# Shaping a minibinder for a DUF6292 protein

The target is a DUF6292 domain-containing protein from Amycolatopsis. Its site centres on a largely hydrophobic strand, flanked by loops carrying charged residues. A 64-residue minibinder pairs its second strand with that strand and lays a helix alongside. Every effect here is computational: structures and outcomes alike are predicted, not measured.

Target sequence: MPSVLDTHLDQELALTRGLRGYVSEVATAIGSGGEACTFDFDAPVSAYVALDWRLPAHPGRDVALLWDEAHGWSAAIETHSGEDLIVIAYRGGRPVADPRAVVRFVADVRAGLGSPVPPEPARLTRDELTALLAPYRRPDAR

Starting binder: RRRPYVTVWYELPLLDPNGRPVVVSVPVVRRRDDDDDDEDDREDFYELALSVARHRLRRRERRR

Backbone model:
Amino acid sequence: MPSVLDTHLDQELALTRGLRGYVSEVATAIGSGGEACTFDFDAPVSAYVALDWRLPAHPGRDVALLWDEAHGWSAAIETHSGEDLIVIAYRGGRPVADPRAVVRFVADVRAGLGSPVPPEPARLTRDELTALLAPYRRPDAR
Amino acid sequence: RRRPYVTVWYELPLLDPNGRPVVVSVPVVRRRDDDDDDEDDREDFYELALSVARHRLRRRERRR
């Protein structure tokens, strides 16, 4: 039987690989690269995707796509320092959405659509989140 | 290995197009990097938050 410590390490690695694979697939689908992605695996688990386009309503501001385990995908605009991001739209629904649904969300945001009202926070356990991300896991060596 | 993003709610007391008081709440995600906010960053944040809030009020008016 693996030790309790070994079991926790295996679970953390599965989450990490799953999230990296998932967000990278979304970033690729929206036309960004994996190098645009930043992750935080401490609670709450989150990700950031830098975008290379601007919104007409805020042409002087950088735009980012954000993900976290409670709220799912959202779009935000940055202060000039990049220290604060103001969320302008939430996708809603399930936090681990099909990448094609996220592509549609991004298209809506670019068209000036989307609700700024945060969704009810999901209450996923780490095991549940890891299971939802499992289809997206990537081999470690990459 | 620094800081997760933290989400806070920022409330802006504004006037709607009819001159009535409203409060617009905007969700703000902060990169928590140990750096303190300086006054220029705070002013930039306020300008951006105000721009977002005003844009949302204009969209509400169009729905009439």

Substitutions are always in the binder. Each mutant is built on and compared with the current lead, initially the starting design.

## The paired strand and its neighbours

Q: R30 packs against target D84 and forms a salt bridge with it, while R31 makes a backbone hydrogen bond to target E83. If we introduce R30M+R31K, should we expect improvement?

A: No, expect a decline. The mutant has no reliable pose. Methionine cannot form the salt bridge, a plausible cause, though the lysine may contribute.

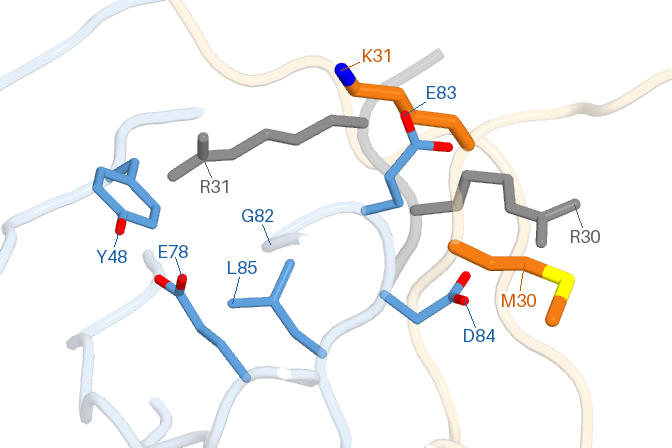
R30M+R31K near target E83 and D84, with old side chains gray, new ones orange and target residues blue. Only one of the repeated predictions is pictured each time, with dashes for its possible hydrogen bonds; the text follows the consensus of the predictions, so the two can differ.

Q: V26 rests against target I86. In which direction does V26L shift predicted affinity?

A: Sharply downward, and the binder's placement becomes uncertain. Valine branches close to the backbone and favors strands, so this spot probably needs its shape as well as its hydrophobicity.

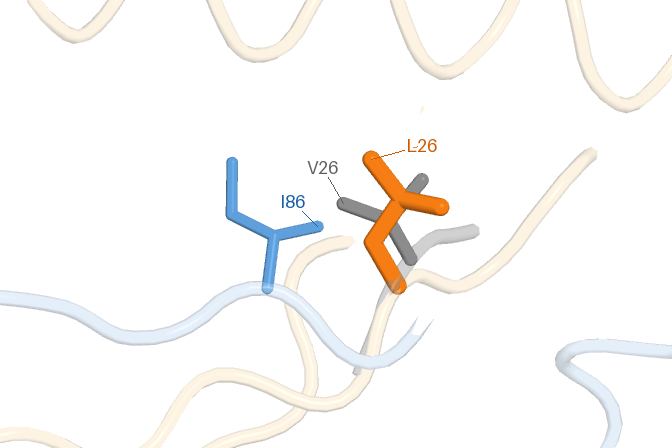
V26L beside target I86.

Q: D41 sits near the like-charged target E83, and D44 forms a salt bridge with target R61 and hydrogen-bonds to the backbone of target H80. Following V26L+R31G+D41Y+D44E, which also revisits two strand positions, how does the binder compare with the current lead?

A: It is predicted to bind worse, with no dependable pose. V26L could suffice, although the decline is smaller than with V26L alone. The other effects cannot be separated.

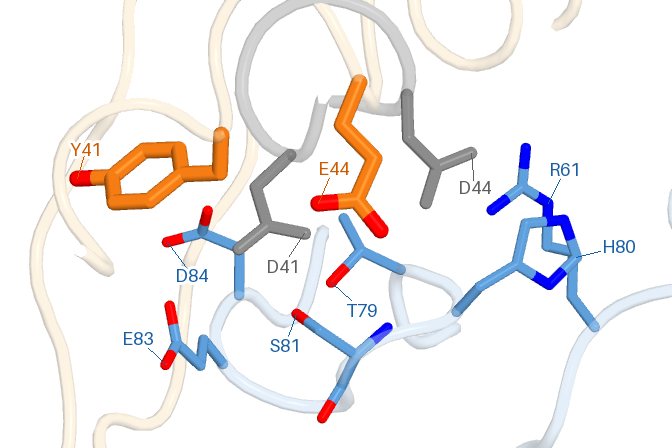
D41Y and D44E near target R61, H80 and E83, with the mutant laid onto the earlier design's pose.

## The helix and strand around target I86

Q: V52 contacts target I77, I86 and I88, while R59 only grazes target G112, L113 and G114. Assume we introduce V52I+R59W. Is binding predicted to drop?

A: No, it is predicted to rise, and this becomes the current lead. I52 keeps the same three partners, and W59 lies against target S115, P116 and V117, although binder H55 loses contact with target A57. Isoleucine may fill the hydrophobic patch better, and tryptophan offers the loop a broad face. Either could account for the gain.

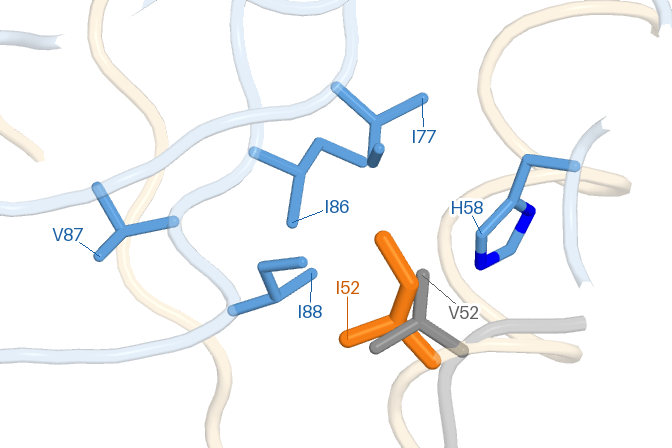
V52I among target I77, I86 and I88.

Q: V28 leans on target D84, and D34 has no lasting target contact. What is the expected affinity change for V28A+D34S?

A: A large predicted decrease, with no trustworthy pose. V28A is the likelier cause, since alanine offers less packing surface and favors strands less, but it is not tested alone.

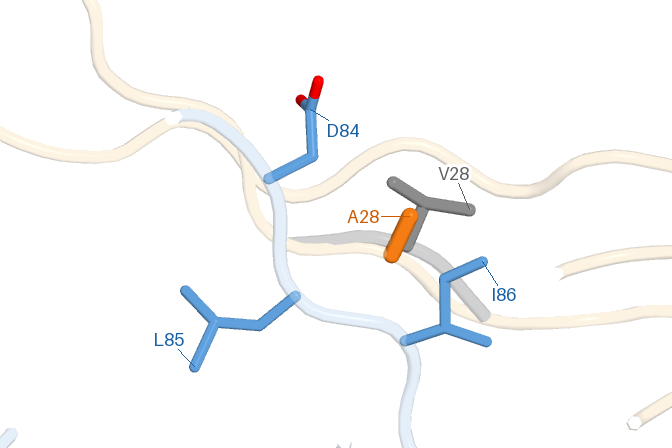
V28A near target D84, L85 and I86.

Q: V29 touches target L66 and L85 and makes a backbone hydrogen bond to the latter. Should we expect V29L to improve the binder?

A: No, expect a decline. L29 keeps the hydrogen bond and the contact with target L66 but stops packing against target L85. Compact valine seems to fit both neighbours better.

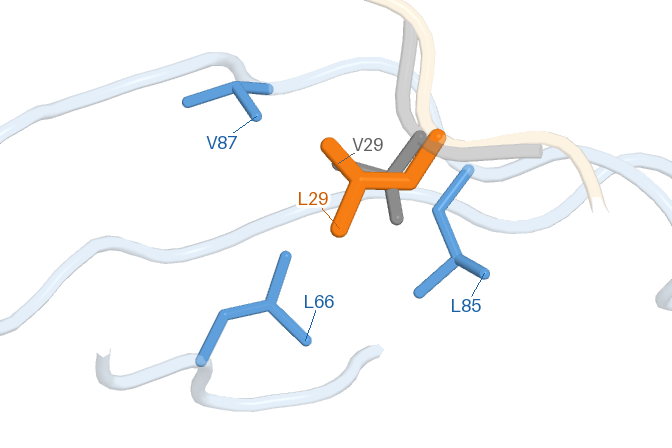
V29L beside target L66 and L85.

Q: R1 forms a salt bridge with target D40, and D36 lies near the like-charged target E83. V26 and I52 both touch target I86. Which way does R1Q+V26A+D36Q+I52A move predicted affinity?

A: Steeply downward, and no convincing complex emerges. Two alanines probably leave the hydrophobic patch poorly covered, and glutamine cannot keep the salt bridge. Together with V26L, this suggests that position 26 needs a close fit.

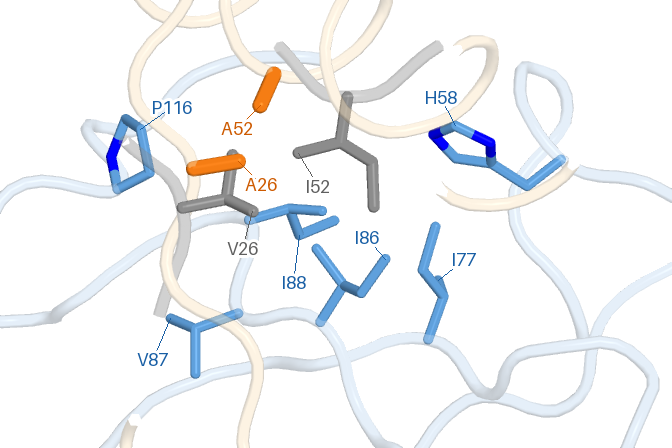
V26A and I52A around target I77, I86 and I88.

Q: P4 brushes target D40, Y5 and V29 contact target L85, and R30 pairs with target D84. How does P4Y+Y5S+V29Y+R30K compare with the current lead?

A: It is predicted to bind far worse, and its pose is unresolved. Tyrosine may be too bulky where even leucine fits poorly. Serine also removes an aromatic contact, and lysine may not reproduce arginine's geometry, so no single cause stands out.

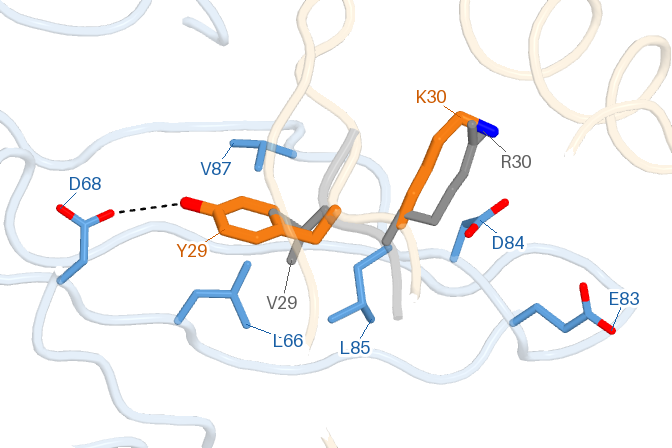
V29Y and R30K near target L66, D84 and L85.

Q: P27 makes a backbone hydrogen bond to target V87 and packs against it and target Y90. Y5 touches target L85, V28 target D84, and W59 the loop around target P116. Assume Y5K+P27L+V28L+W59F. Is binding predicted to drop?

A: Yes, and heavily, with no reliable placement. Another strand valine gives way to leucine while two aromatic contacts change, and any of the four substitutions could contribute.

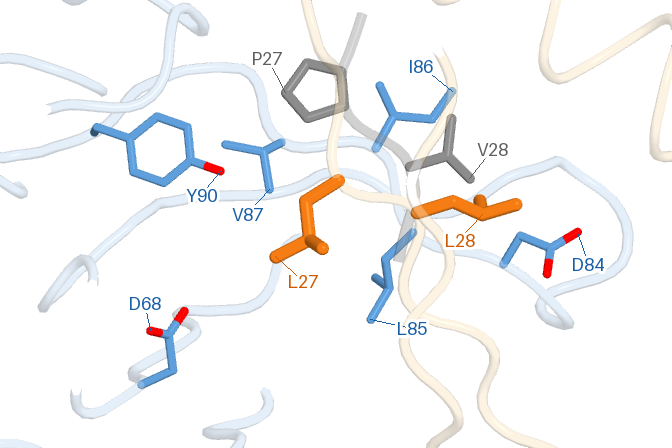
P27L and V28L along target D84, V87 and Y90.

## The helix face

Q: F45 contacts target T79, D84 and I86, and L48 contacts target R61, I77, T79 and I86. S51 skims target H58, and D36 sits near target E83. What affinity change do we expect for D36K+F45M+L48E+S51K?

A: A large predicted decrease, and the pose is uncertain. L48E is a natural suspect because burying a charge against isoleucines is costly, though losing the ring at position 45 may matter too.

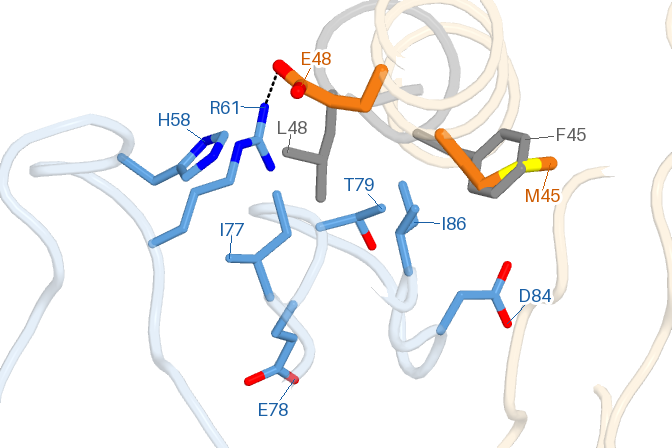
F45M and L48E near target R61, I77, T79 and I86.

Q: Now take just F45, resting on target T79, D84 and I86. If we introduce F45L, should we expect improvement?

A: No, expect a decline. Leucine reaches the same three residues, but binder W59 loses contact with target V117. The larger, flat ring may seat the helix better, although the contacts do not explain that distant change.

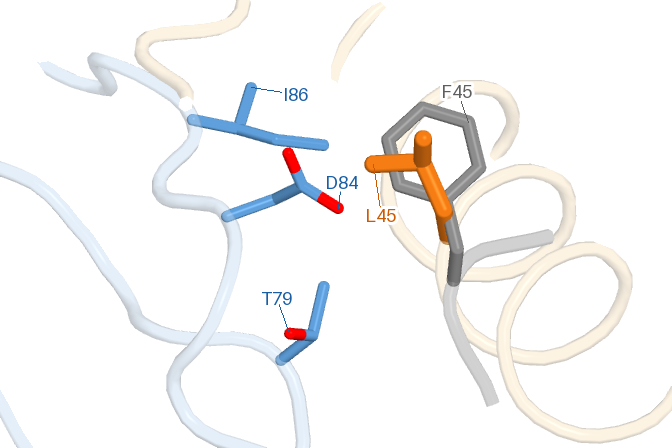
F45L against target T79, D84 and I86.

## The rim of the site

Q: P27 is hydrogen-bonded to target V87 and packed against target V87 and Y90. In which direction does P27E shift predicted affinity?

A: Upward, and the mutant becomes the current lead. E27 keeps both interactions with target V87 and trades packing on target Y90 for a hydrogen bond to it. That bond, perhaps helped by removing proline from a strand, appears to outweigh the like charge of nearby target D68.

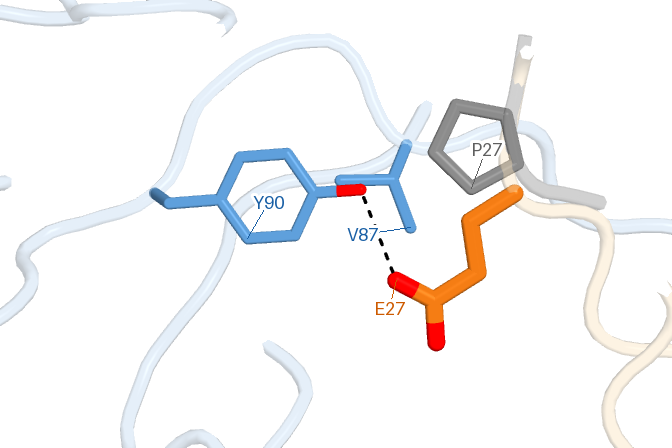
P27E beside target V87 and Y90.

Q: D41 faces the like-charged target E83, while R3, D16 and H55 have no persistent target contacts. Following R3P+D16T+D41R+H55D, how does the binder compare with the current lead?

A: It is predicted to bind better, and all four substitutions carry forward. R41 forms a salt bridge with target E83, and binder D34 is no longer close to that charge. P3 grazes target D40, D55 grazes target H58, T16 stays clear, and W59 loses contact with target S115. Turning repulsion into attraction is an appealing explanation, but no mutant isolates D41R.

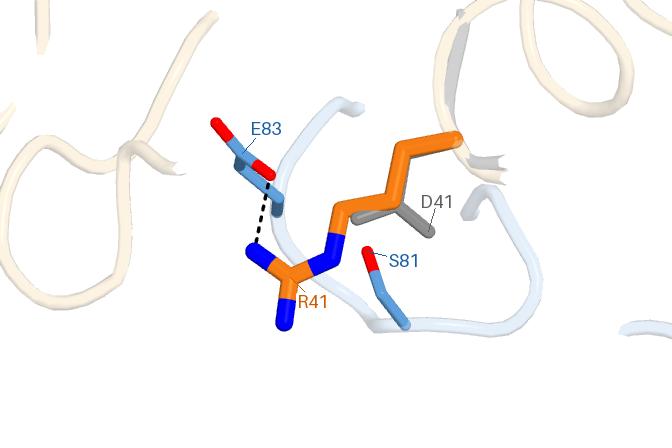
D41R near target S81 and E83.

Q: S51 has only a glancing contact with target H58. Assume we introduce S51A. Is binding predicted to drop?

A: No, it is predicted to stay level, so the current lead keeps serine. Alanine makes the same faint contact, suggesting that the hydroxyl adds little.

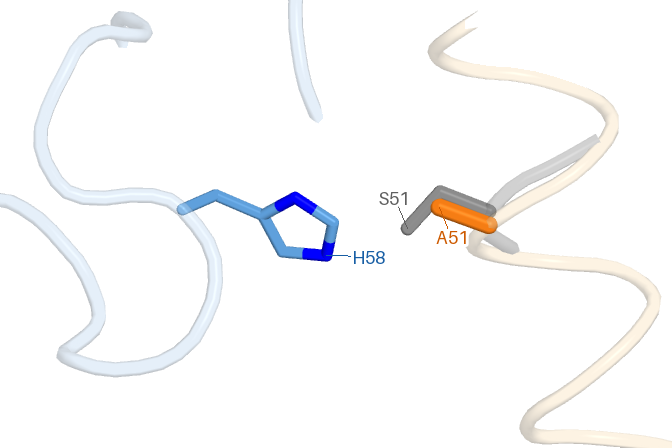
S51A beside target H58.

Q: R30 and R41 form salt bridges with target D84 and E83, respectively. R56 hydrogen-bonds to the backbone of target V87 and touches target P116, while D34 has no stable partner. What is the expected affinity change for R30F+D34S+R41L+R56Q?

A: A large predicted decrease, without a credible pose. Both salt bridges become impossible, and glutamine may be too short to replace R56. The combined loss of three arginines probably matters, but their shares are unknown.

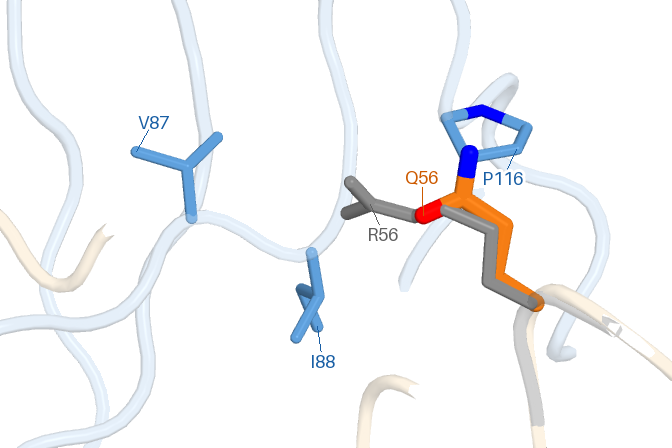
R56Q near target V87, I88 and P116, with the mutant laid onto the earlier design's pose.

## The hydrophobic patch and the acidic linker

Q: I52 sits against target I77, I86 and I88, and linker residue D38 makes no regular target contact. If we introduce D38A+I52V, should we expect improvement?

A: No, expect a decline, so the current lead stands. V52 touches the same three isoleucines, and A38 stays clear of the target. Isoleucine's extra carbon probably improves the fit, consistent with V52I+R59W, though position 52 never changes alone.

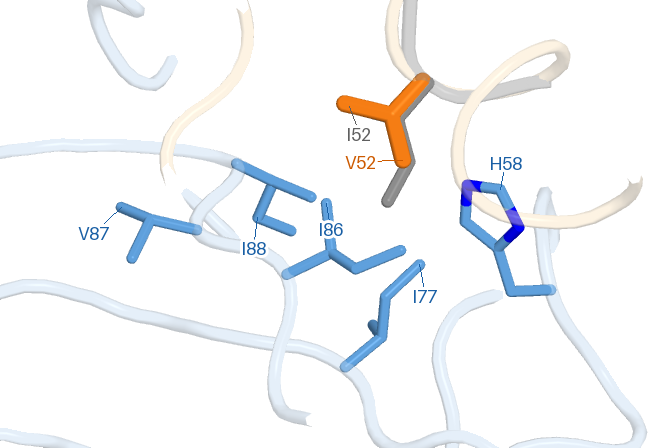
I52V among target I77, I86 and I88.

## What the target wants

The best design carries R3P+D16T+P27E+D41R+V52I+H55D+W59 in place of R59. It is predicted to bind far better than the starting design, and its interface is modelled with confidence.

Final binder: RRPPYVTVWYELPLLTPNGRPVVVSVEVVRRRDDDDDDEDRREDFYELALSIARDRLRWRERRR

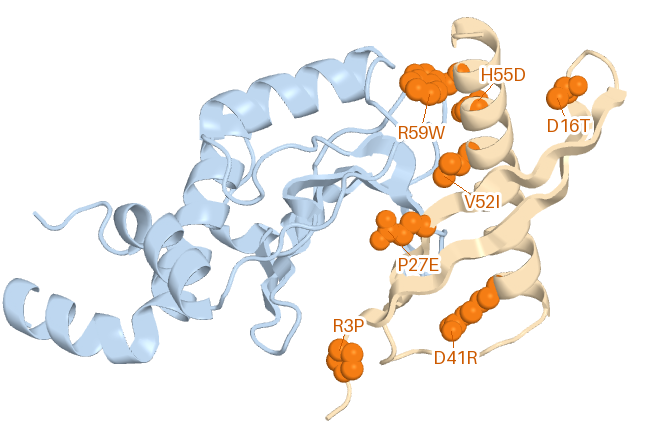
The final complex, with the target pale blue, the binder pale orange and side chains that differ from the start as orange spheres.

The predictions favor a binder strand whose backbone pairs with target E83, L85 and V87 through positions 31, 29 and 27. They prefer valine at 26 and 29, probably also at 28, and glutamate over proline at 27, where it can hydrogen-bond to target Y90.

On the helix, they favor a hydrophobic face of F45, L48 and I52 over target I77, I86 and I88, with W59 against target P116 and V117. Around it, the best design matches charges: R30 with target D84, R41 with target E83, and D44 with target R61, while R56 reaches the target backbone. Position 51 accepts serine or alanine.

Single substitutions argue against leucine at 26, 29 or 45. Combined ones suggest, less firmly, avoiding smaller or charged residues on the hydrophobic face and keeping the arginines that border it.